# Designing a minibinder against a flavin reductase family protein

A leucine on a surface strand of the target, a flavin reductase family protein, lies against three aromatic side chains of the starting 67-residue helical minibinder. All structures and binding effects described here are computed predictions, not laboratory measurements.

Target sequence: MLDRLPVETGQQVPDFRLVMRQLAAGVSVVTASTEMDRSGFTATSVISLSVEPPRLLVSINQQSSTLDLIRRSGEFSVSFLSSAQEHIAENFAGRSGLDGARRFESGSWLPMSGTGHALEGALANMGCVVEEMIERHDHVLTIGRVAWSDTRNGQPLVHWNRKFG

Starting binder: SLRPYFEAYNLFTPEQKAAFEKLHNKAYAKKRKAGLTPEEAFFQAFDEAYDKVAKKNGLKTFSELTQ

Backbone model:
Amino acid sequence: MLDRLPVETGQQVPDFRLVMRQLAAGVSVVTASTEMDRSGFTATSVISLSVEPPRLLVSINQQSSTLDLIRRSGEFSVSFLSSAQEHIAENFAGRSGLDGARRFESGSWLPMSGTGHALEGALANMGCVVEEMIERHDHVLTIGRVAWSDTRNGQPLVHWNRKFG
Amino acid sequence: SLRPYFEAYNLFTPEQKAAFEKLHNKAYAKKRKAGLTPEEAFFQAFDEAYDKVAKKNGLKTFSELTQ
Repeated sequence: MLDRLPVETGQQVPDFRLVMRQLAAGVSVVTASTEMDRSGFTATSVISLSVEPPRLLVSINQQSSTLDLIRRSGEFSVSFLSSAQEHIAENFAGRSGLDGARRFESGSWLPMSGTGHALEGALANMGCVVEEMIERHDHVLTIGRVAWSDTRNGQPLVHWNRKFG
Repeated sequence: SLRPYFEAYNLFTPEQKAAFEKLHNKAYAKKRKAGLTPEEAFFQAFDEAYDKVAKKNGLKTFSELTQ
């Protein structure tokens, strides 16, 4: 009889990424521009921070090229996507192989210089002025005061379990 | 409502949209430096840039489209 202990297989411990897949979230695109450049990214991290005055909070990866434009302009835009706009969400998440300004090739974008771009057909578009940027770990918590907004009725695009729907 | 702005902008060809974007960016920055709010600067720069592109290309100005 051998004295060897069984070789244990790897422990199944759910990691944080697996847990976060269960968080259903509305899908937005955050955009920014300067005179020479434009960029944007798909976000599920947009939160209403206050109502009076209207403020948003968005968590932005420190390596985002869009963050660089926001720092330079002091402004950004947020578009809440409709259920018909999944392809746009994929482009701005980098899932289509497009980068930089080419991400804007899908959809009709109204340029909002300094506030980014507004998306035709989005449930909401908001132009924001940066009030505060707080560096935490690998992200920047960006607080913007909403300077203008527009909305329409429709069904939202939702992200859950790594899928849009 | 941004709907009339989208409708007017979408009358442009891709080349005209690119020309509009350059003019709008320049006008917006100038108006912001002059102290206009983001909302004021956006709408005034939109009218200015739109009309320049429209006139150069034989198209209706924004005010003509919205009257």

That leucine is target Leu110, and its strand continues through Pro111, Met112 and Ser113. Target Glu75, Glu120 and Asp150 add negative charge around the site. Each mutant is built on the best design so far and compared with it.

## 1. F6L, Y9L, R32K, P38E

In binder helix 1, Phe6 rests against target Leu110, Ala118, Leu119 and Glu120, while Tyr9 covers Leu110 and Pro111. Arg32 in helix 2 forms a salt bridge with target Glu75, and Pro38 in helix 3 grazes target Val129.

Predicted affinity falls sharply, and the binder cannot be placed reliably. Removing two rings may leave the hydrophobic strand poorly covered.

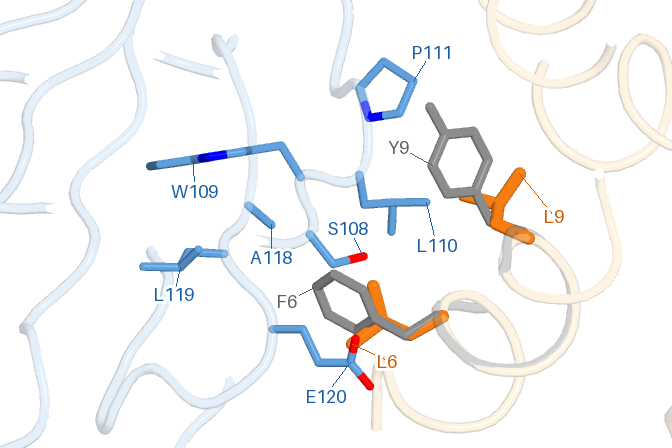
F6L and Y9L laid onto the earlier pose near target Leu110 and Pro111, with old side chains gray, new ones orange and target residues blue. Only one of the repeated predictions is pictured each time, with dashes for its possible hydrogen bonds; only those that persist from model to model count as bonds in the text.

## 2. F6L, F20P, Y28R, R32Y

Besides Phe6, this mutant edits three residues of binder helix 2: Phe20, which touches target Pro111, and Tyr28 and Arg32, which both bond to target Glu75.

The result is a large predicted loss with no dependable pose. Proline probably disturbs the helix, though the other edits could matter as much.

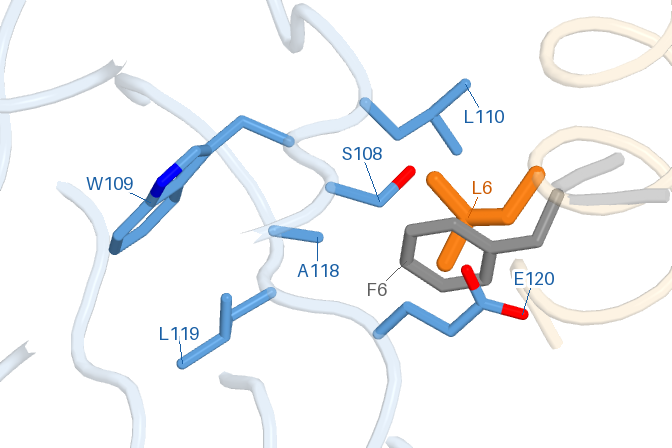
F6L laid onto the earlier pose beside target Leu110, Ala118 and Leu119.

## 3. Y9I, E39I, F46P

Binder Tyr9 and helix 3 residue Phe46 both lean on target Leu110, while binder Glu39 just reaches target Ala147.

This is a much poorer predicted binder, and its placement is uncertain. Isoleucine lacks the broad face of tyrosine, and proline may distort helix 3.

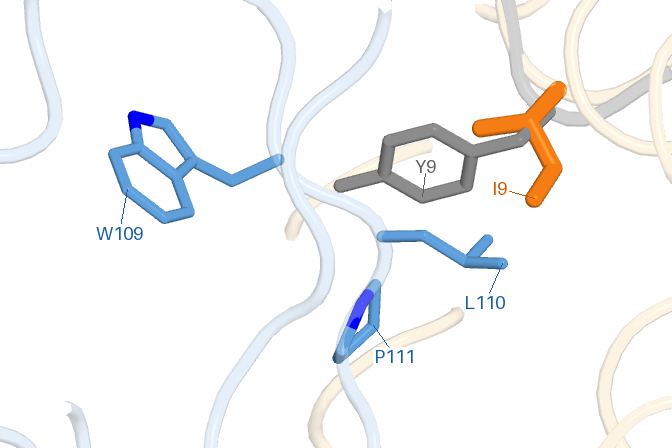
Y9I overlaid on the earlier pose near target Trp109, Leu110 and Pro111.

## 4. Y5R, F6L, Q44E, T66K

Binder Tyr5 brushes target Leu110, next to the more extensive contacts of Phe6. Binder Gln44 and Thr66 have no lasting partner on the target.

Computed binding goes down steeply, leaving no clear pose. The helix 1 edits are the likelier cause, since they trade rings for a charge and a smaller side chain beside a nonpolar surface.

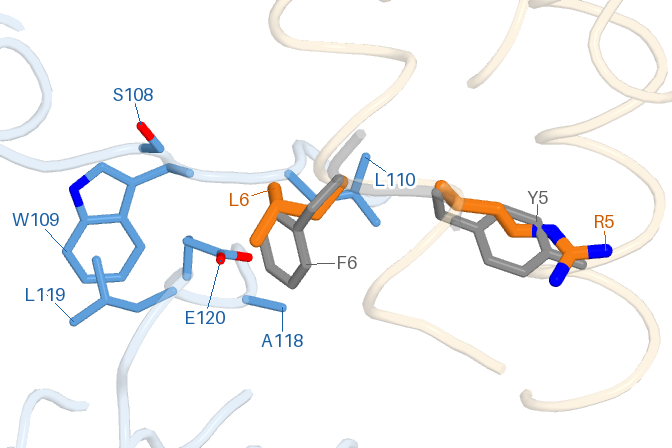
F6L and Y5R near target Leu110, Ala118 and Glu120.

## 5. N10E, E21R

Asn10 in binder helix 1 hydrogen-bonds to target Ser108 and Glu120. Glu21 in helix 2 pairs with target Arg38 and lies against Pro111.

Predicted affinity is about unchanged, and the edits are not kept. Glu10 retains the Ser108 bond and Arg21 the Pro111 contact, but each now sits near a like charge. Binder Tyr28 also reaches target Gly114. Charge pairing may count for little here, perhaps because water screens it.

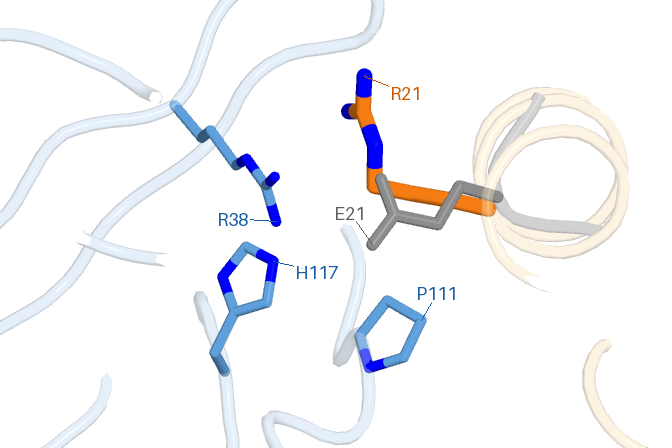
E21R with target Arg38, Pro111 and His117.

## 6. F6Y, E39V, F46M

Binder Phe6 and Phe46 share target Leu110, and binder Glu39 lightly touches target Ala147.

A large predicted loss follows, without a trustworthy pose. Tyrosine keeps the ring at position 6, but its hydroxyl may be hard to accommodate. Losing the Phe46 ring is another possible cause.

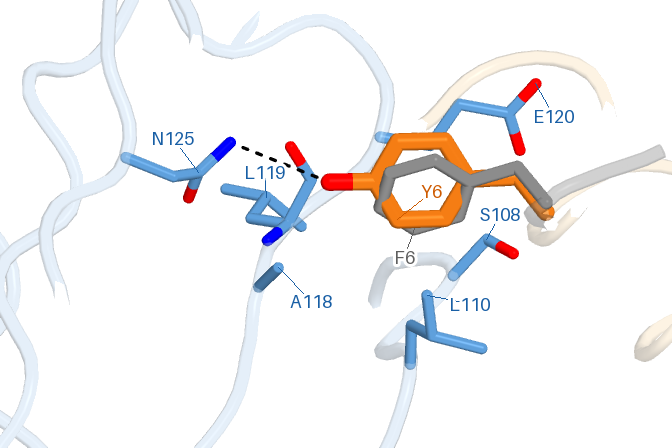
F6Y among target Leu110, Ala118, Glu120 and Asn125.

## 7. S1V, P38L, E39T

Binder Ser1, Pro38 and Glu39 make only glancing contact with target Asp150, Val129 and Ala147, respectively.

Predicted affinity falls. Yet the Val1 backbone bonds to Asp150, Leu38 meets target Thr115 and Ala147, and Thr39 bonds to the Ala147 backbone. These added contacts do not explain the loss, although proline and glutamate may be better suited to starting helix 3.

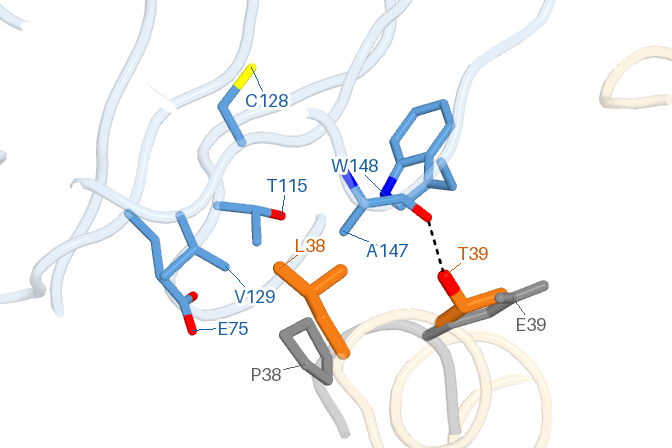
P38L and E39T near target Thr115, Val129 and Ala147.

## 8. E21V, R32Y, F46Y

Binder Glu21 and Arg32 form salt bridges with target Arg38 and Glu75, respectively, and binder Phe46 contacts target Leu110.

The mutant is a poorer predicted binder with no settled pose. Since mutant 5 tolerates losing the Arg38 bridge, suspicion falls on the missing Arg32, the added hydroxyl at position 46 or valine's weak preference for helices.

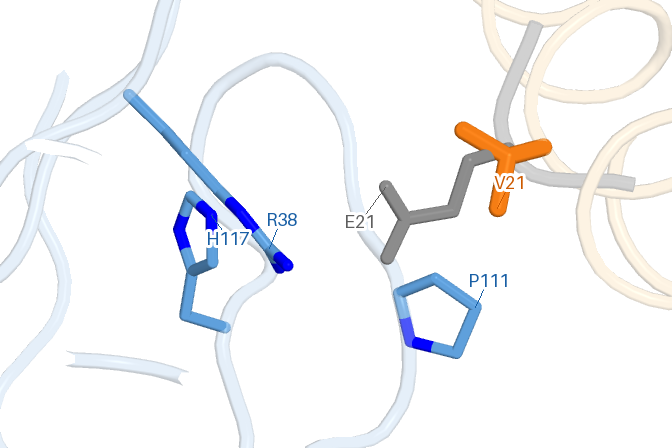
E21V beside target Arg38 and Pro111.

## 9. Y9F, H24Q

Binder Tyr9 lies over target Leu110 and Pro111, and His24 in helix 2 hydrogen-bonds to target Ser113.

Predicted affinity rises sharply, making this the best design so far. Phe9 keeps both contacts, while Gln24 rests on Pro111 and bonds to its backbone. Binder Tyr5 settles against Leu110, Tyr28 reaches target Gly114, and Leu2 shifts from target Trp148 to Met112, though Asn25 loses a bond to Ser113. The glutamine may help fasten helix 2 to the strand, but neither edit is tested alone.

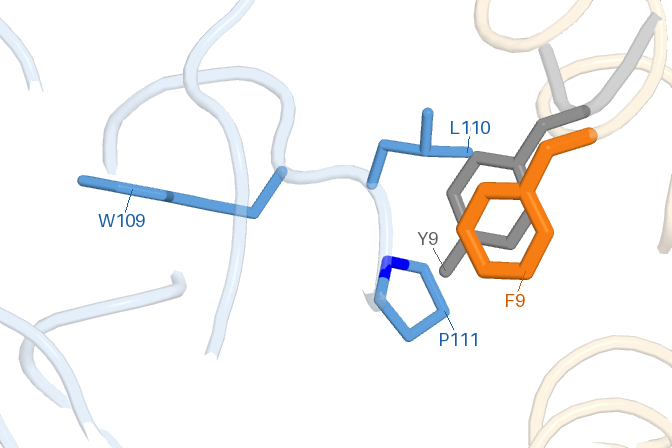
Y9F with target Trp109, Leu110 and Pro111.

## 10. F9M, F20L, K26V, E39I

Binder Phe9 covers target Leu110 and Pro111, Phe20 also meets Pro111, and Glu39 now lies against target Trp148. Binder Lys26 has no regular target partner.

Computed binding goes down markedly. Met9 touches target Trp109 and Leu110 but leaves Pro111, and Leu20 loses hold of the target. Ile39 stays on Trp148, and Val26 remains unengaged. Taking two rings off Pro111 plausibly explains the loss, as proline stacks well against aromatic faces.

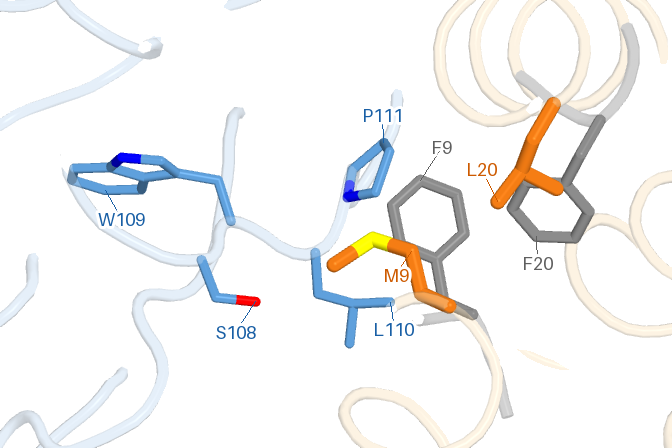
F9M and F20L near target Trp109, Leu110 and Pro111.

## 11. S1E, F6L, N10F, Q24E

Binder Ser1 skims target Asp150, and Phe6 occupies the Leu110 patch. Binder Asn10 bonds to target Ser108 and Glu120, and Gln24 to the Pro111 backbone.

The predicted loss is large, and no reliable pose emerges. Among several possible causes, a glutamate side chain at position 24 cannot donate a hydrogen bond to a backbone carbonyl as glutamine can.

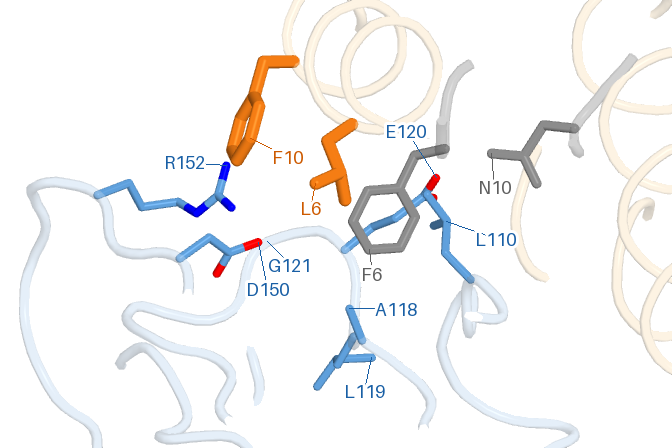
F6L and N10F near target Leu110, Leu119 and Glu120.

## 12. F9Y, N10K, T13N, E39Q

Binder Phe9 sits on target Leu110 and Pro111, Asn10 bonds to target Ser108 and Glu120, and Glu39 touches target Trp148. Thr13, in a binder loop, makes no consistent contact.

Computed binding goes up, and all four edits are carried forward. Lys10 forms a salt bridge with Glu120, a plausible source of the gain, although binder Glu7 now also lies near that negative charge. Tyr9 and Gln39 preserve the earlier packing, and Asn13 stays unengaged. The return of tyrosine hints that H24Q matters more than Y9F in mutant 9.

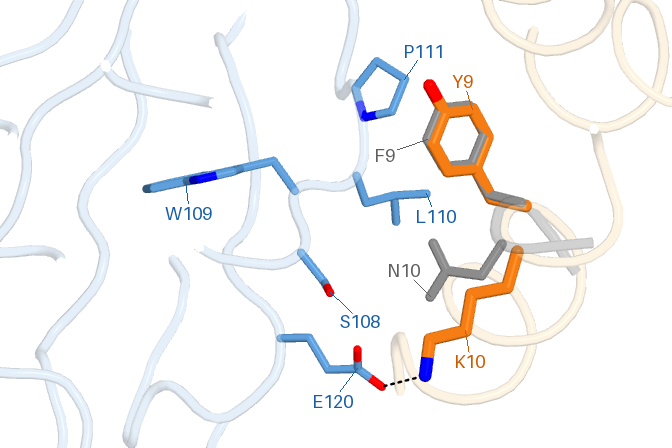
F9Y and N10K with target Ser108, Leu110, Pro111 and Glu120.

## 13. F12L, K31Y, D47T

Binder Phe12 lies in a loop, Lys31 in helix 2 and Asp47 in helix 3, all without sustained target contact.

This mutant is a better predicted binder and becomes the best design so far. The new residues do not engage the target either, so contacts leave the gain unexplained. An effect on the binder's own fold is possible.

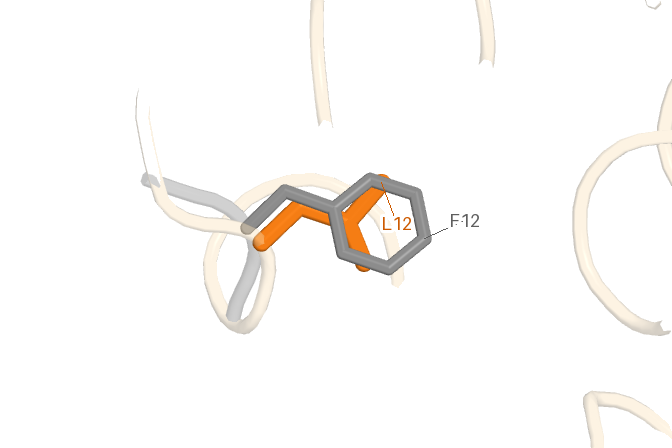
F12L, with no target residue close enough to draw.

## 14. L2A, F6L, F42M

Binder Leu2 now touches target Asp150 and bonds to it through the backbone. Phe6 covers the Leu110 patch, and Phe42 in binder helix 3 presses on target Met112.

Predicted affinity falls steeply, and the pose is unresolved. All three side chains shrink, which probably leaves gaps in the interface.

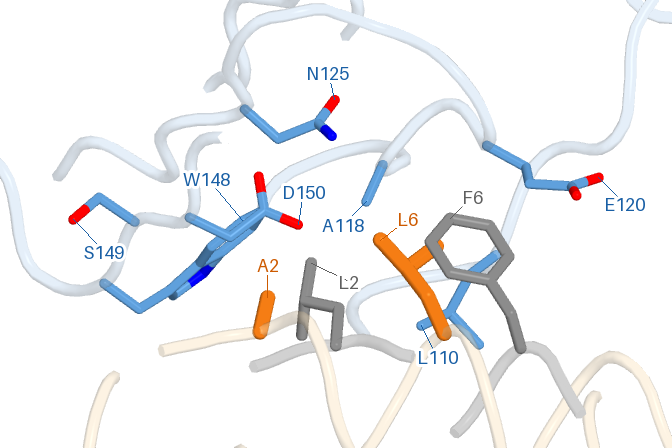
F6L and L2A near target Leu110, Trp148 and Asp150.

## 15. L2Q, Y28E, R32V, F42R

Binder Tyr28 bonds to target Glu75 and Thr115 while lying across Ser113 and Gly114. Binder Arg32 pairs with Glu75, and Leu2 and Phe42 contact target Asp150 and Met112, respectively.

A far poorer predicted binder results, with no convincing placement. Adding an acid near Glu75 while removing arginine likely turns attraction into repulsion, and Arg42 may suit nonpolar Met112 poorly.

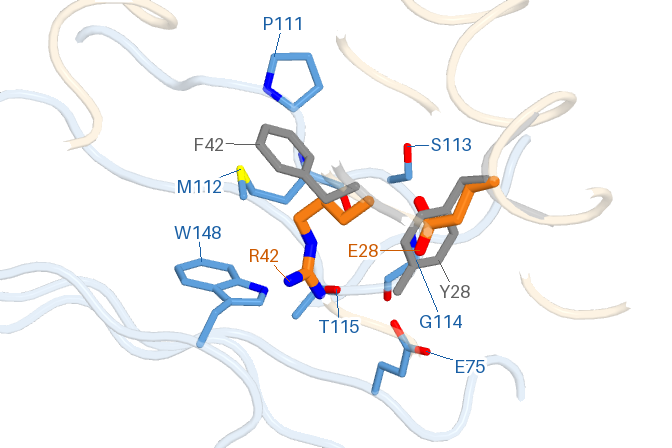
Y28E and F42R laid onto the earlier pose near target Glu75, Met112 and Thr115.

## 16. Y5R, F6L, Y9Q, K10R

Binder Tyr5, Phe6 and Tyr9 surround target Leu110, and binder Lys10 pairs with target Glu120.

The edits bring a large predicted loss and an indeterminate pose. Arginine conserves the charge at position 10, so removal of the three rings is the likelier cause.

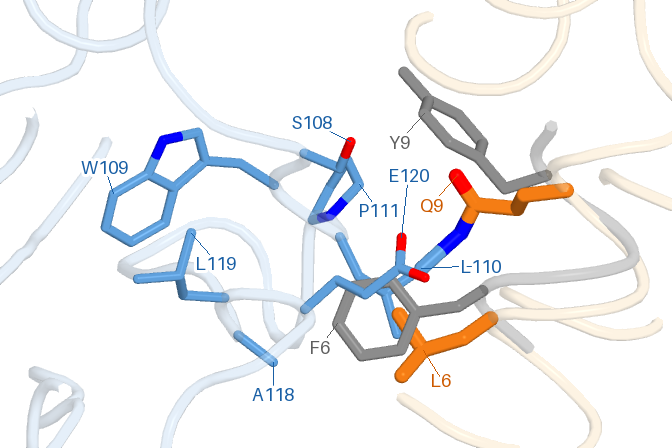
F6L and Y9Q beside target Leu110, Pro111 and Glu120.

## The final design

Mutant 13 is the overall best, a far better predicted binder than the start, with a confidently modelled interface. It carries N10K, F12L, T13N, H24Q, K31Y, E39Q and D47T.

Final binder: SLRPYFEAYKLLNPEQKAAFEKLQNKAYAKYRKAGLTPQEAFFQAFTEAYDKVAKKNGLKTFSELTQ

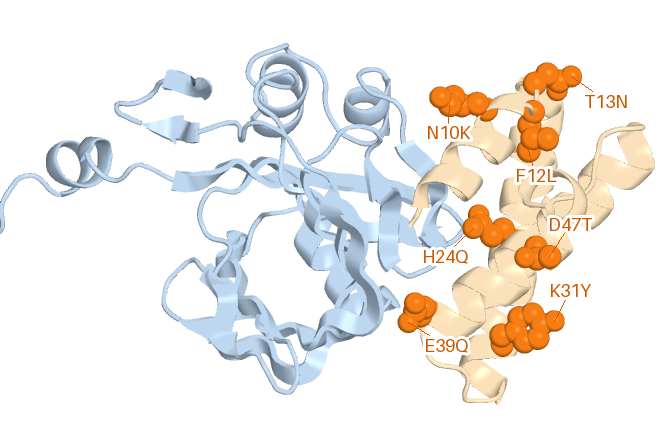
The final complex, with the target pale blue, the binder pale orange and side chains that differ from the start as orange spheres.

## What this target wants

The predictions favor aromatic cover for target Leu110 and Pro111, supplied by binder Tyr5, Phe6 and either tyrosine or phenylalanine at position 9, with Phe42 against target Met112. Every mutant that replaces Phe6 shows a large predicted loss, though always alongside other edits.

Around this core, they favor a hydrogen-bond donor such as glutamine at binder position 24 for the Pro111 backbone, lysine at 10 for target Glu120, and tyrosine at 28 with arginine at 32 for target Glu75. The charge at binder position 21 appears less important.

They argue against replacing interface rings with smaller or charged side chains, putting proline inside helices, and placing an acid opposite Glu75. Because every mutant combines edits, these preferences for individual positions remain inferences.